The target is ferredoxin.

Target sequence: MEQNFNVTIRLNGKTQTFSCSSDQTIISGAESAGIELPSSCCAGLCTTCAARLSEGKIDQPDAMGIKPELQDEGYVLLCVAYPRSDLSIEAGQEDALYEAQFGQYQK

Starting minibinder sequence: SRLFDRAFLAQLRKDLKRAGASEEFRDLISERFIEFFRQPDMKERLEAFRRELMEIVDRDAPEEIQDVVKAILHHPVDIIRAKLNQ

Co-folded model of the target and the binder:
């Protein structure tokens, strides 16, 4: 059943809210609302659109660029993520995702 | 399909660059993935390919980045494995 959810996105100290259908990706919903978010391949392989979910639920079966355990910690690829509730999201988390996935190995 | 061509390699090169790998090393790794995708029997060859990548890291990457480069390379190998198993 299609539903619309309110998505609150924080990026670079700026907070914006838009409506996003359960049938569209969060990036697509943001674009429809005239909100620009970091994106690139939109296929789930790049991490340009990486974000951190602070509240709500999403579904992202194609988020191959994020290790499963980090998806459990709230990391999201907005280009392949679908909302399943109202959401609160910290966008622009590509650097944080890199550190979470690989930082322990960096000297 | 062609998903493994451009976006896959672009993200891999981006992660490797951030880890400190030289352009020459990133080119070497890219070439090995391209060659891997050009040949048949990927599922049968995947484990040997993984070992080859680790040997390349041991041989050609500066010691200080070897651990992070190996971690970065395990991720795309896992993606390939998942795709091959449907």
């Amino acid at each position: 059943m299609e539903q619309n959810f309110n998505v609150t996105i924080r990026l670079n100290g700026k907070t914006q809210t838009f409506s996003c259908s359960s049938d569209q990706t969060i990036i697509s919903g943001a674009e429809s609302a005239g909100i620009e978010l970091p994106s690139s391949c939109c296929a789930g392989l790049c991490t340009t659109c990486a974000a951190r979910l602070s509240e709500g639920k999403i579904d992202q079966p194609d988020a191959m660029g994020i290790k499963p355990e980090l998806q459990d910690e709230g990391y999201v690829l907005l280009c392949v993520a679908y909302p399943r509730s109202d959401l609160s999201i910290e966008a622009g988390q590509e650097d944080a995702l890199y550190e979470a996935q690989f930082g322990q190995y960096q000297k | 399909s062609r998903l493994f061509d451009r976006a896959f390699l672009a993200q891999l090169r981006k992660d490797l660059k951030r880890a400190g790998a030289s352009e020459e090393f990133r080119d070497l790794i890219s070439e090995r993935f391209i060659e891997f995708f050009r040949q048949p029997d990927m599922k049968e060859r995947l484990e040997a390919f993984r070992r080859e990548l680790m040997e390349i890291v041991d041989r050609d990457a500066p010691e200080e980045i070897q651990d992070v480069v190996k971690a970065i390379l395990h991720h795309p190998v896992d993606i390939i494995r998942a795709k091959l198993n449907q």

All structures and binding outcomes here are computed, not measured.

## Trial 1: Positions 18 and 68

The binder replacements R18L and V68E are predicted to impair binding severely. On binder helix 1, Arg18 forms a salt bridge with target Asp95 and lies against Tyr98; on helix 4, Val68 meets target Phe102, Tyr105 and Gln106. The variant cannot be placed reliably, but losing the charge pair and putting a carboxylate among aromatic rings are both plausible costs. The starting sequence remains the working design.

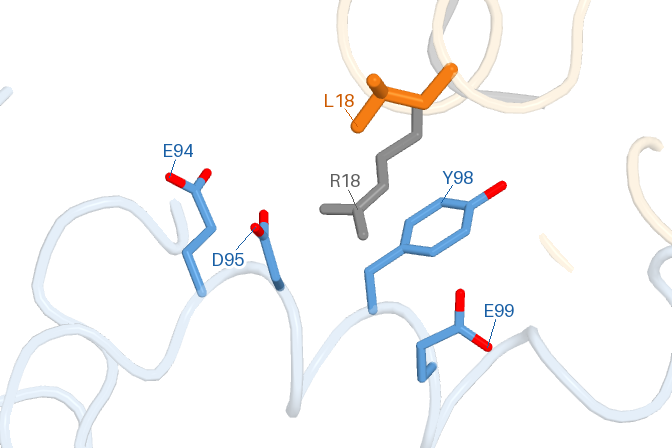
R18L overlaid on the earlier pose, with the old side chain gray, the new one orange and target residues, including Asp95 and Tyr98, blue. Dashes in these pictures mark polar contacts in a single prediction; the description keeps to bonds found in a majority of the models.

## Trial 2: Positions 11 and 68

Q11P with V68T is computed to be strongly unfavorable. Binder Gln11 hydrogen-bonds to the backbone and side chain of target Thr47, whereas proline only touches Cys46 and may distort helix 1. Binder Thr68 gains hydrogen bonds to the target backbone at Tyr105 and Gln106 but leaves Phe102.

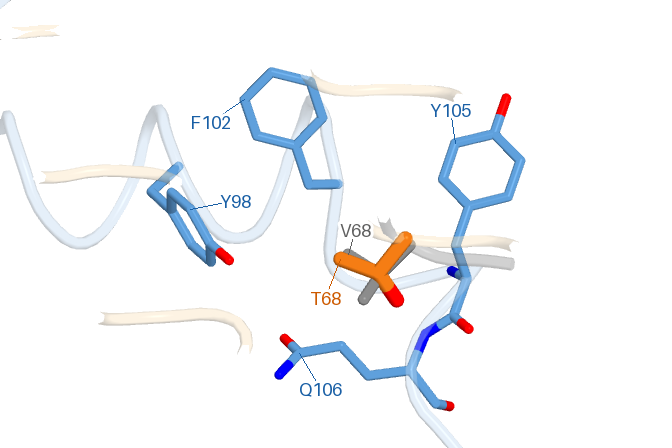
V68T beside target Phe102, Tyr105 and Gln106.

## Trial 3: Positions 18 and 71

With R18Q and A71K, predicted binding is greatly reduced. No dependable pose emerges. Neutral glutamine cannot reproduce the salt bridge to target Asp95, and lysine brings a charge where binder Ala71 rests on target Tyr105; either could contribute.

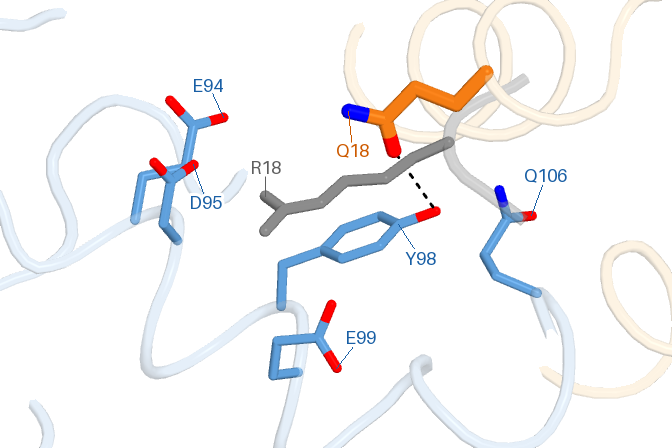
R18Q near target Glu94, Asp95 and Tyr98.

## Trial 4: Positions 63 and 71

E63I with A71Q is predicted to be harmless, though it is not kept. Binder residue 63 only grazes target Lys107 before and after, and binder Gln71 preserves alanine's contact with target Tyr105. Position 71 apparently has room for a longer neutral side chain.

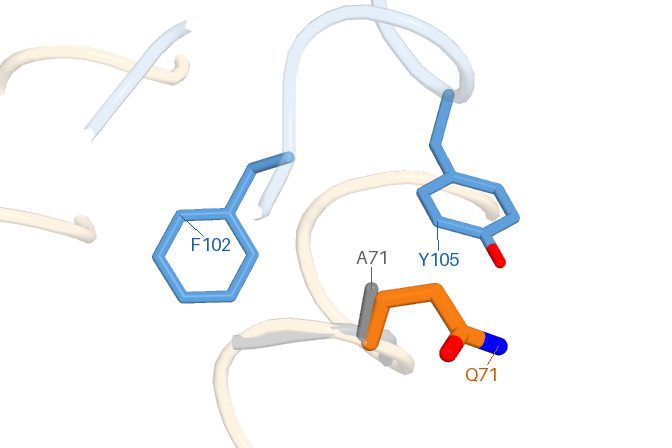
A71Q beside target Phe102 and Tyr105.

## Trial 5: Positions 19 and 63

A19L and E63Q are expected to reduce affinity sharply. The backbone of binder Ala19 hydrogen-bonds to target Tyr98 and Gln106, a close approach that leucine might obstruct. Peripheral position 63 seems the less likely cause, although the variant's placement is too uncertain to tell.

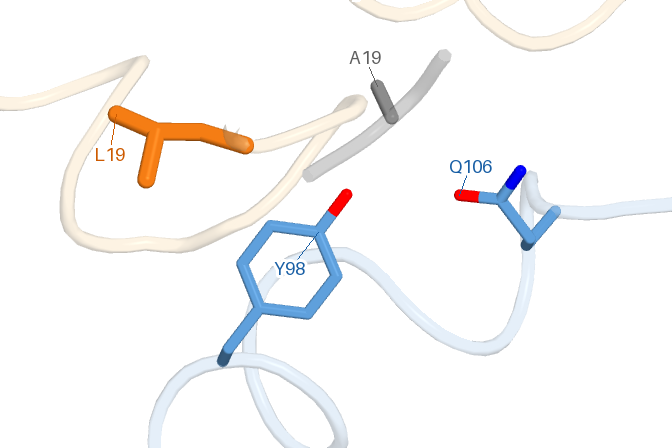
A19L overlaid on the earlier pose, near target Tyr98 and Gln106.

## Trial 6: Positions 67 and 72

D67A with I72T is predicted to be very harmful. Binder Asp67 merely brushes target Tyr105 and Lys107, while binder Ile72 sits against target Phe102. Smaller, polar threonine may cover that ring poorly, but there is no reliable structure to confirm this.

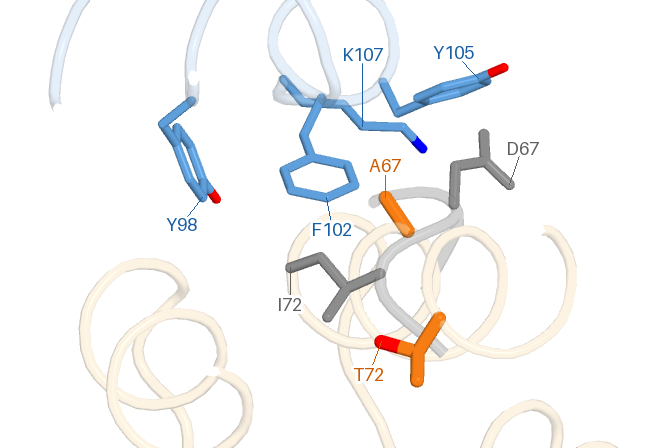
I72T and D67A overlaid on the earlier pose, near target Phe102, Tyr105 and Lys107.

## Trial 7: Positions 3 and 71

Predicted binding is much reduced by L3M and A71F. Binder Met3 loses leucine's contact with target Leu45, while binder Phe71 keeps target Tyr105 and adds Lys67, Gln101 and Phe102. Wider contact is therefore no guarantee of improvement; the lost packing or the added bulk could be responsible.

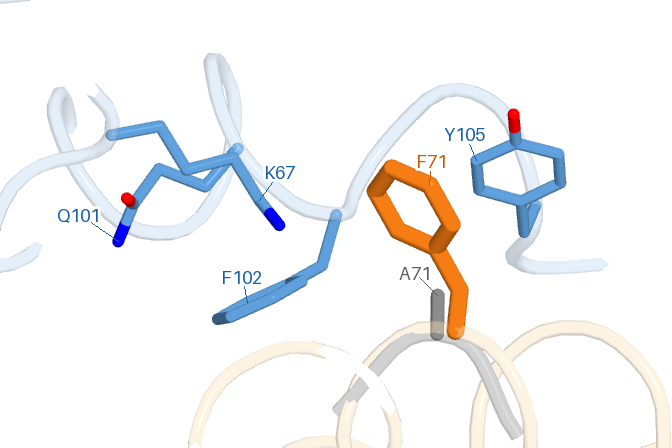
A71F among target Lys67, Gln101, Phe102 and Tyr105.

## Trial 8: Positions 11 and 19

Q11K with A19F is computed to be highly unfavorable. The binder shifts, and its Lys11 touches target Leu45 without bonding to Thr47. Binder Phe19 lies against target Tyr98, Phe102 and Gln106, but alanine's backbone hydrogen bonds are gone. The new packing seems a poor exchange for them.

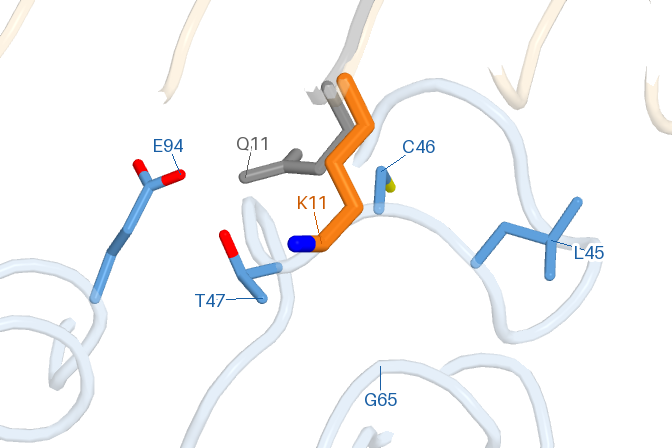
Q11K near target Leu45, Cys46 and Thr47.

## Trial 9: Positions 3 and 67

L3M and D67N are predicted to impair binding greatly. The variant has no trustworthy pose, and binder Asp67's faint contacts offer little explanation. Both trials containing L3M fare badly, which casts suspicion on methionine near target Leu45 without isolating it.

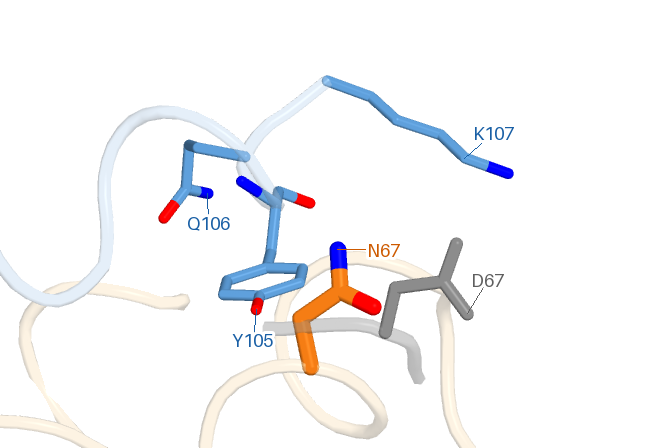
D67N overlaid on the earlier pose, near target Tyr105 and Lys107.

## Trial 10: Positions 81 and 82

R81L with A82Q is expected to enhance affinity, and the variant becomes the working design. On helix 4, Gln82 reaches target Met64, which the shorter alanine does not, and binder Ala7 gains contact with target Cys41. Binder residue 81 makes no steady contact in either form. Better coverage of the methionine is a reasonable explanation, but credit belongs to the pair.

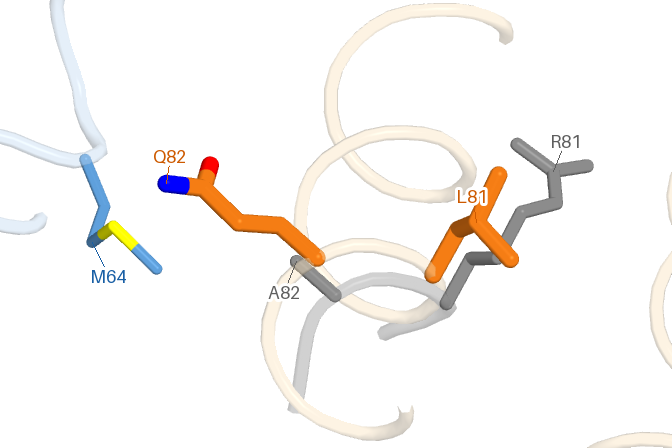
A82Q and R81L with target Met64.

## Trial 11: Positions 38 and 75

With R38K and H75F, predicted binding is essentially unchanged, and neither is kept. Binder Phe75 gives up histidine's hydrogen bond to the target Met64 backbone, retains target Gly65, Lys67 and Phe102, and adds Ile66. Packing may offset the lost bond. Binder residue 38 stays out of the interface.

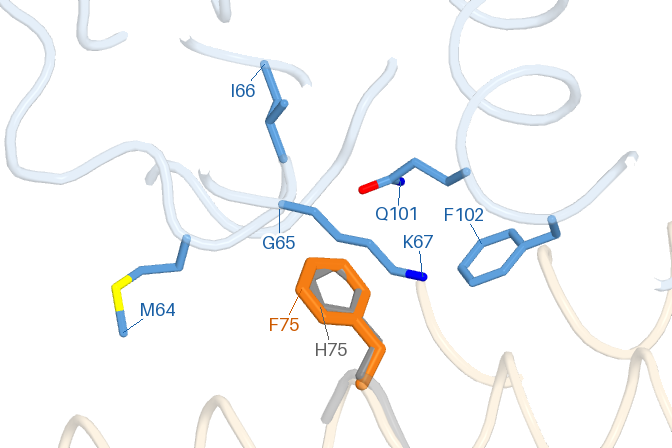
H75F beside target Met64, Gly65, Ile66, Lys67 and Phe102.

## Trial 12: Positions 68 and 71

V68Y with A71R is predicted to be severely harmful. Binder Tyr68 hydrogen-bonds to target Tyr98, and binder Arg71 to the backbone of target Phe102, but both abandon target Tyr105. The compact original side chains probably suit that ring better.

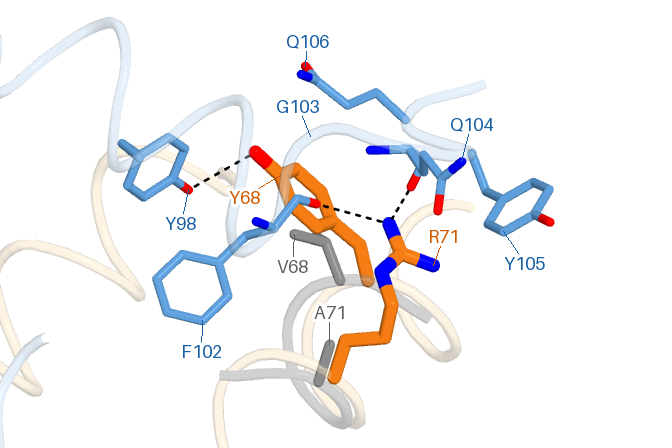
V68Y and A71R near target Tyr98, Phe102 and Tyr105.

## Trial 13: Positions 75 and 76

H75F with P76A is computed to be favorable, and both enter the working design. Binder Phe75 again adds target Ile66. Hydrogen bonds also form from binder Lys14 to target Thr48, and between the binder's Ala19 backbone and target Gln106. Binder residue 76 has no steady target contact, but removing proline may regularize helix 4. Since H75F brings no gain alongside R38K, P76A probably matters, alone or with phenylalanine.

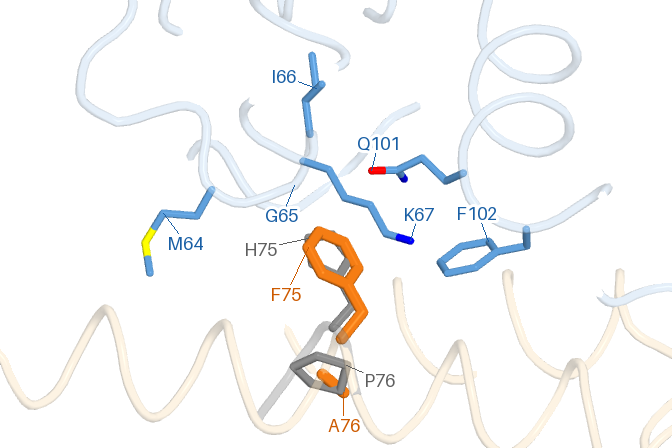
H75F and P76A with target Gly65, Ile66, Lys67 and Phe102.

## Trial 14: Positions 7 and 14

A7M with K14T is predicted to be harmless but is not adopted. Binder Met7 keeps target Leu45 and trades Cys41 for Ala43. Binder Thr14 loses lysine's salt bridge to target Glu94 and hydrogen bond to Thr48. Either those links contribute little or new packing compensates.

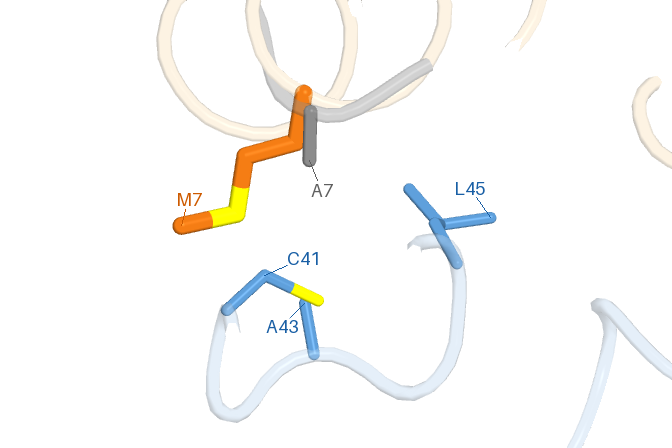
A7M beside target Cys41, Ala43 and Leu45.

## Trial 15: Positions 3 and 75

L3R and F75H leave predicted binding about the same, so the working design stands. Binder Leu3 by now has no steady contact, and arginine only skims target Cys41. Binder His75 bonds to the target Gly65 backbone, perhaps balancing its lost contact with target Ile66 and that of binder Gln82 with target Met64.

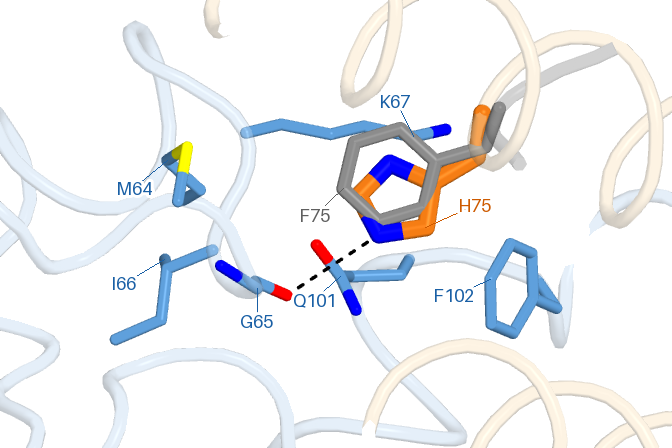
F75H near target Gly65, Lys67 and Phe102.

## Trial 16: Positions 11 and 15

Q11D and D15E are expected to reduce affinity greatly. The shorter binder Asp11 touches target Cys46 but loses glutamine's hydrogen bonds to Thr47. Binder Glu15 bonds to that threonine instead, yet approaches target Glu94, where like charges probably repel.

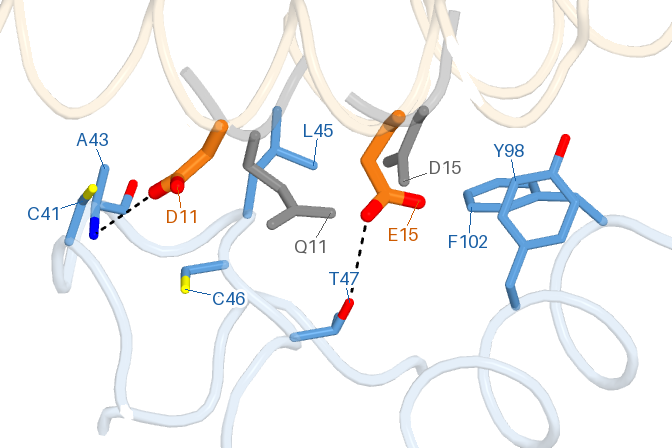
Q11D and D15E near target Cys46, Thr47 and Tyr98.

## Trial 17: Positions 11 and 75

Q11W with F75Q is computed to be very unfavorable. Binder Trp11 scarcely reaches target Leu45 and Thr47 and lacks glutamine's hydrogen bonds. Binder Gln75 bonds to target Gln101 but surrenders the ring's packing against the target's Gly65–Lys67 loop and Phe102. Either loss could explain the result.

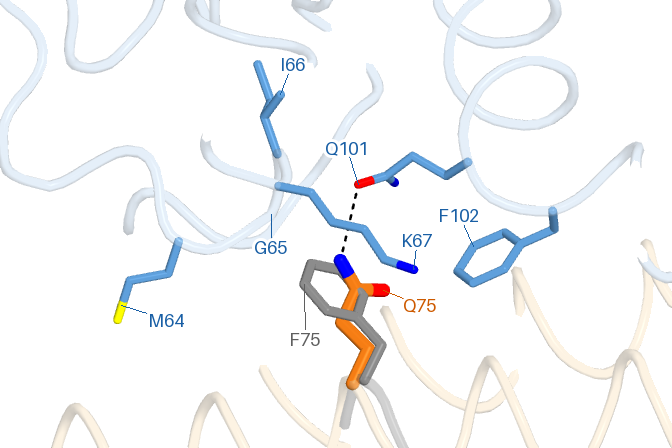
F75Q near target Lys67, Gln101 and Phe102.

## The resulting design

The best design comes from trial 13 and carries H75F, P76A, R81L and A82Q. Its predicted binding is greatly improved over the start, and its interface is modelled with confidence.

Final sequence: SRLFDRAFLAQLRKDLKRAGASEEFRDLISERFIEFFRQPDMKERLEAFRRELMEIVDRDAPEEIQDVVKAILHFAVDIILQKLNQ

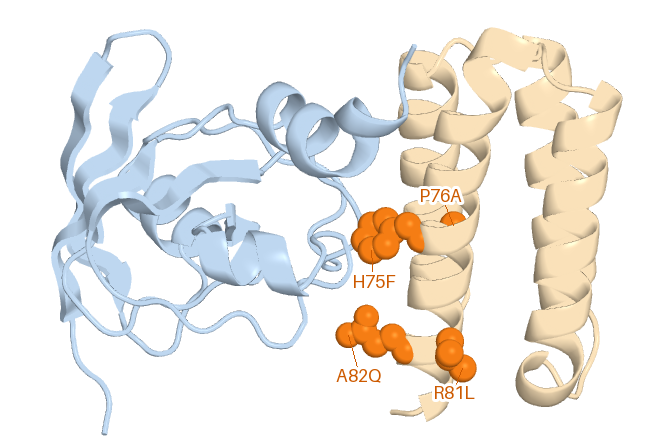
The final complex, with ferredoxin pale blue, the binder pale orange and side chains that differ from the start as orange spheres.

On binder helix 1, the predictions favor Gln11 for hydrogen bonding to target Thr47, Arg18 for pairing with target Asp95, and a small Ala19 whose backbone can approach target Tyr98 and Gln106. Binder Phe4 and Ala7 cover target Leu45, while positions 7 and 14 tolerate some change.

On helix 4, they favor compact nonpolar residues at 68 and 72 against target Tyr105 and Phe102, alanine or glutamine at 71, and phenylalanine or histidine at 75. Binder Ile79 and Gln82 cover target Met64, accompanied by the binder's noncontacting Ala76 and Leu81.

Because the replacements come in pairs, individual preferences remain inferences. With that caution, the predictions argue against replacing binder Gln11 or Arg18, enlarging Ala19, making 68 or 72 polar, placing methionine at 3 or an aromatic or positive side chain at 71, and bringing a carboxylate near target Glu94.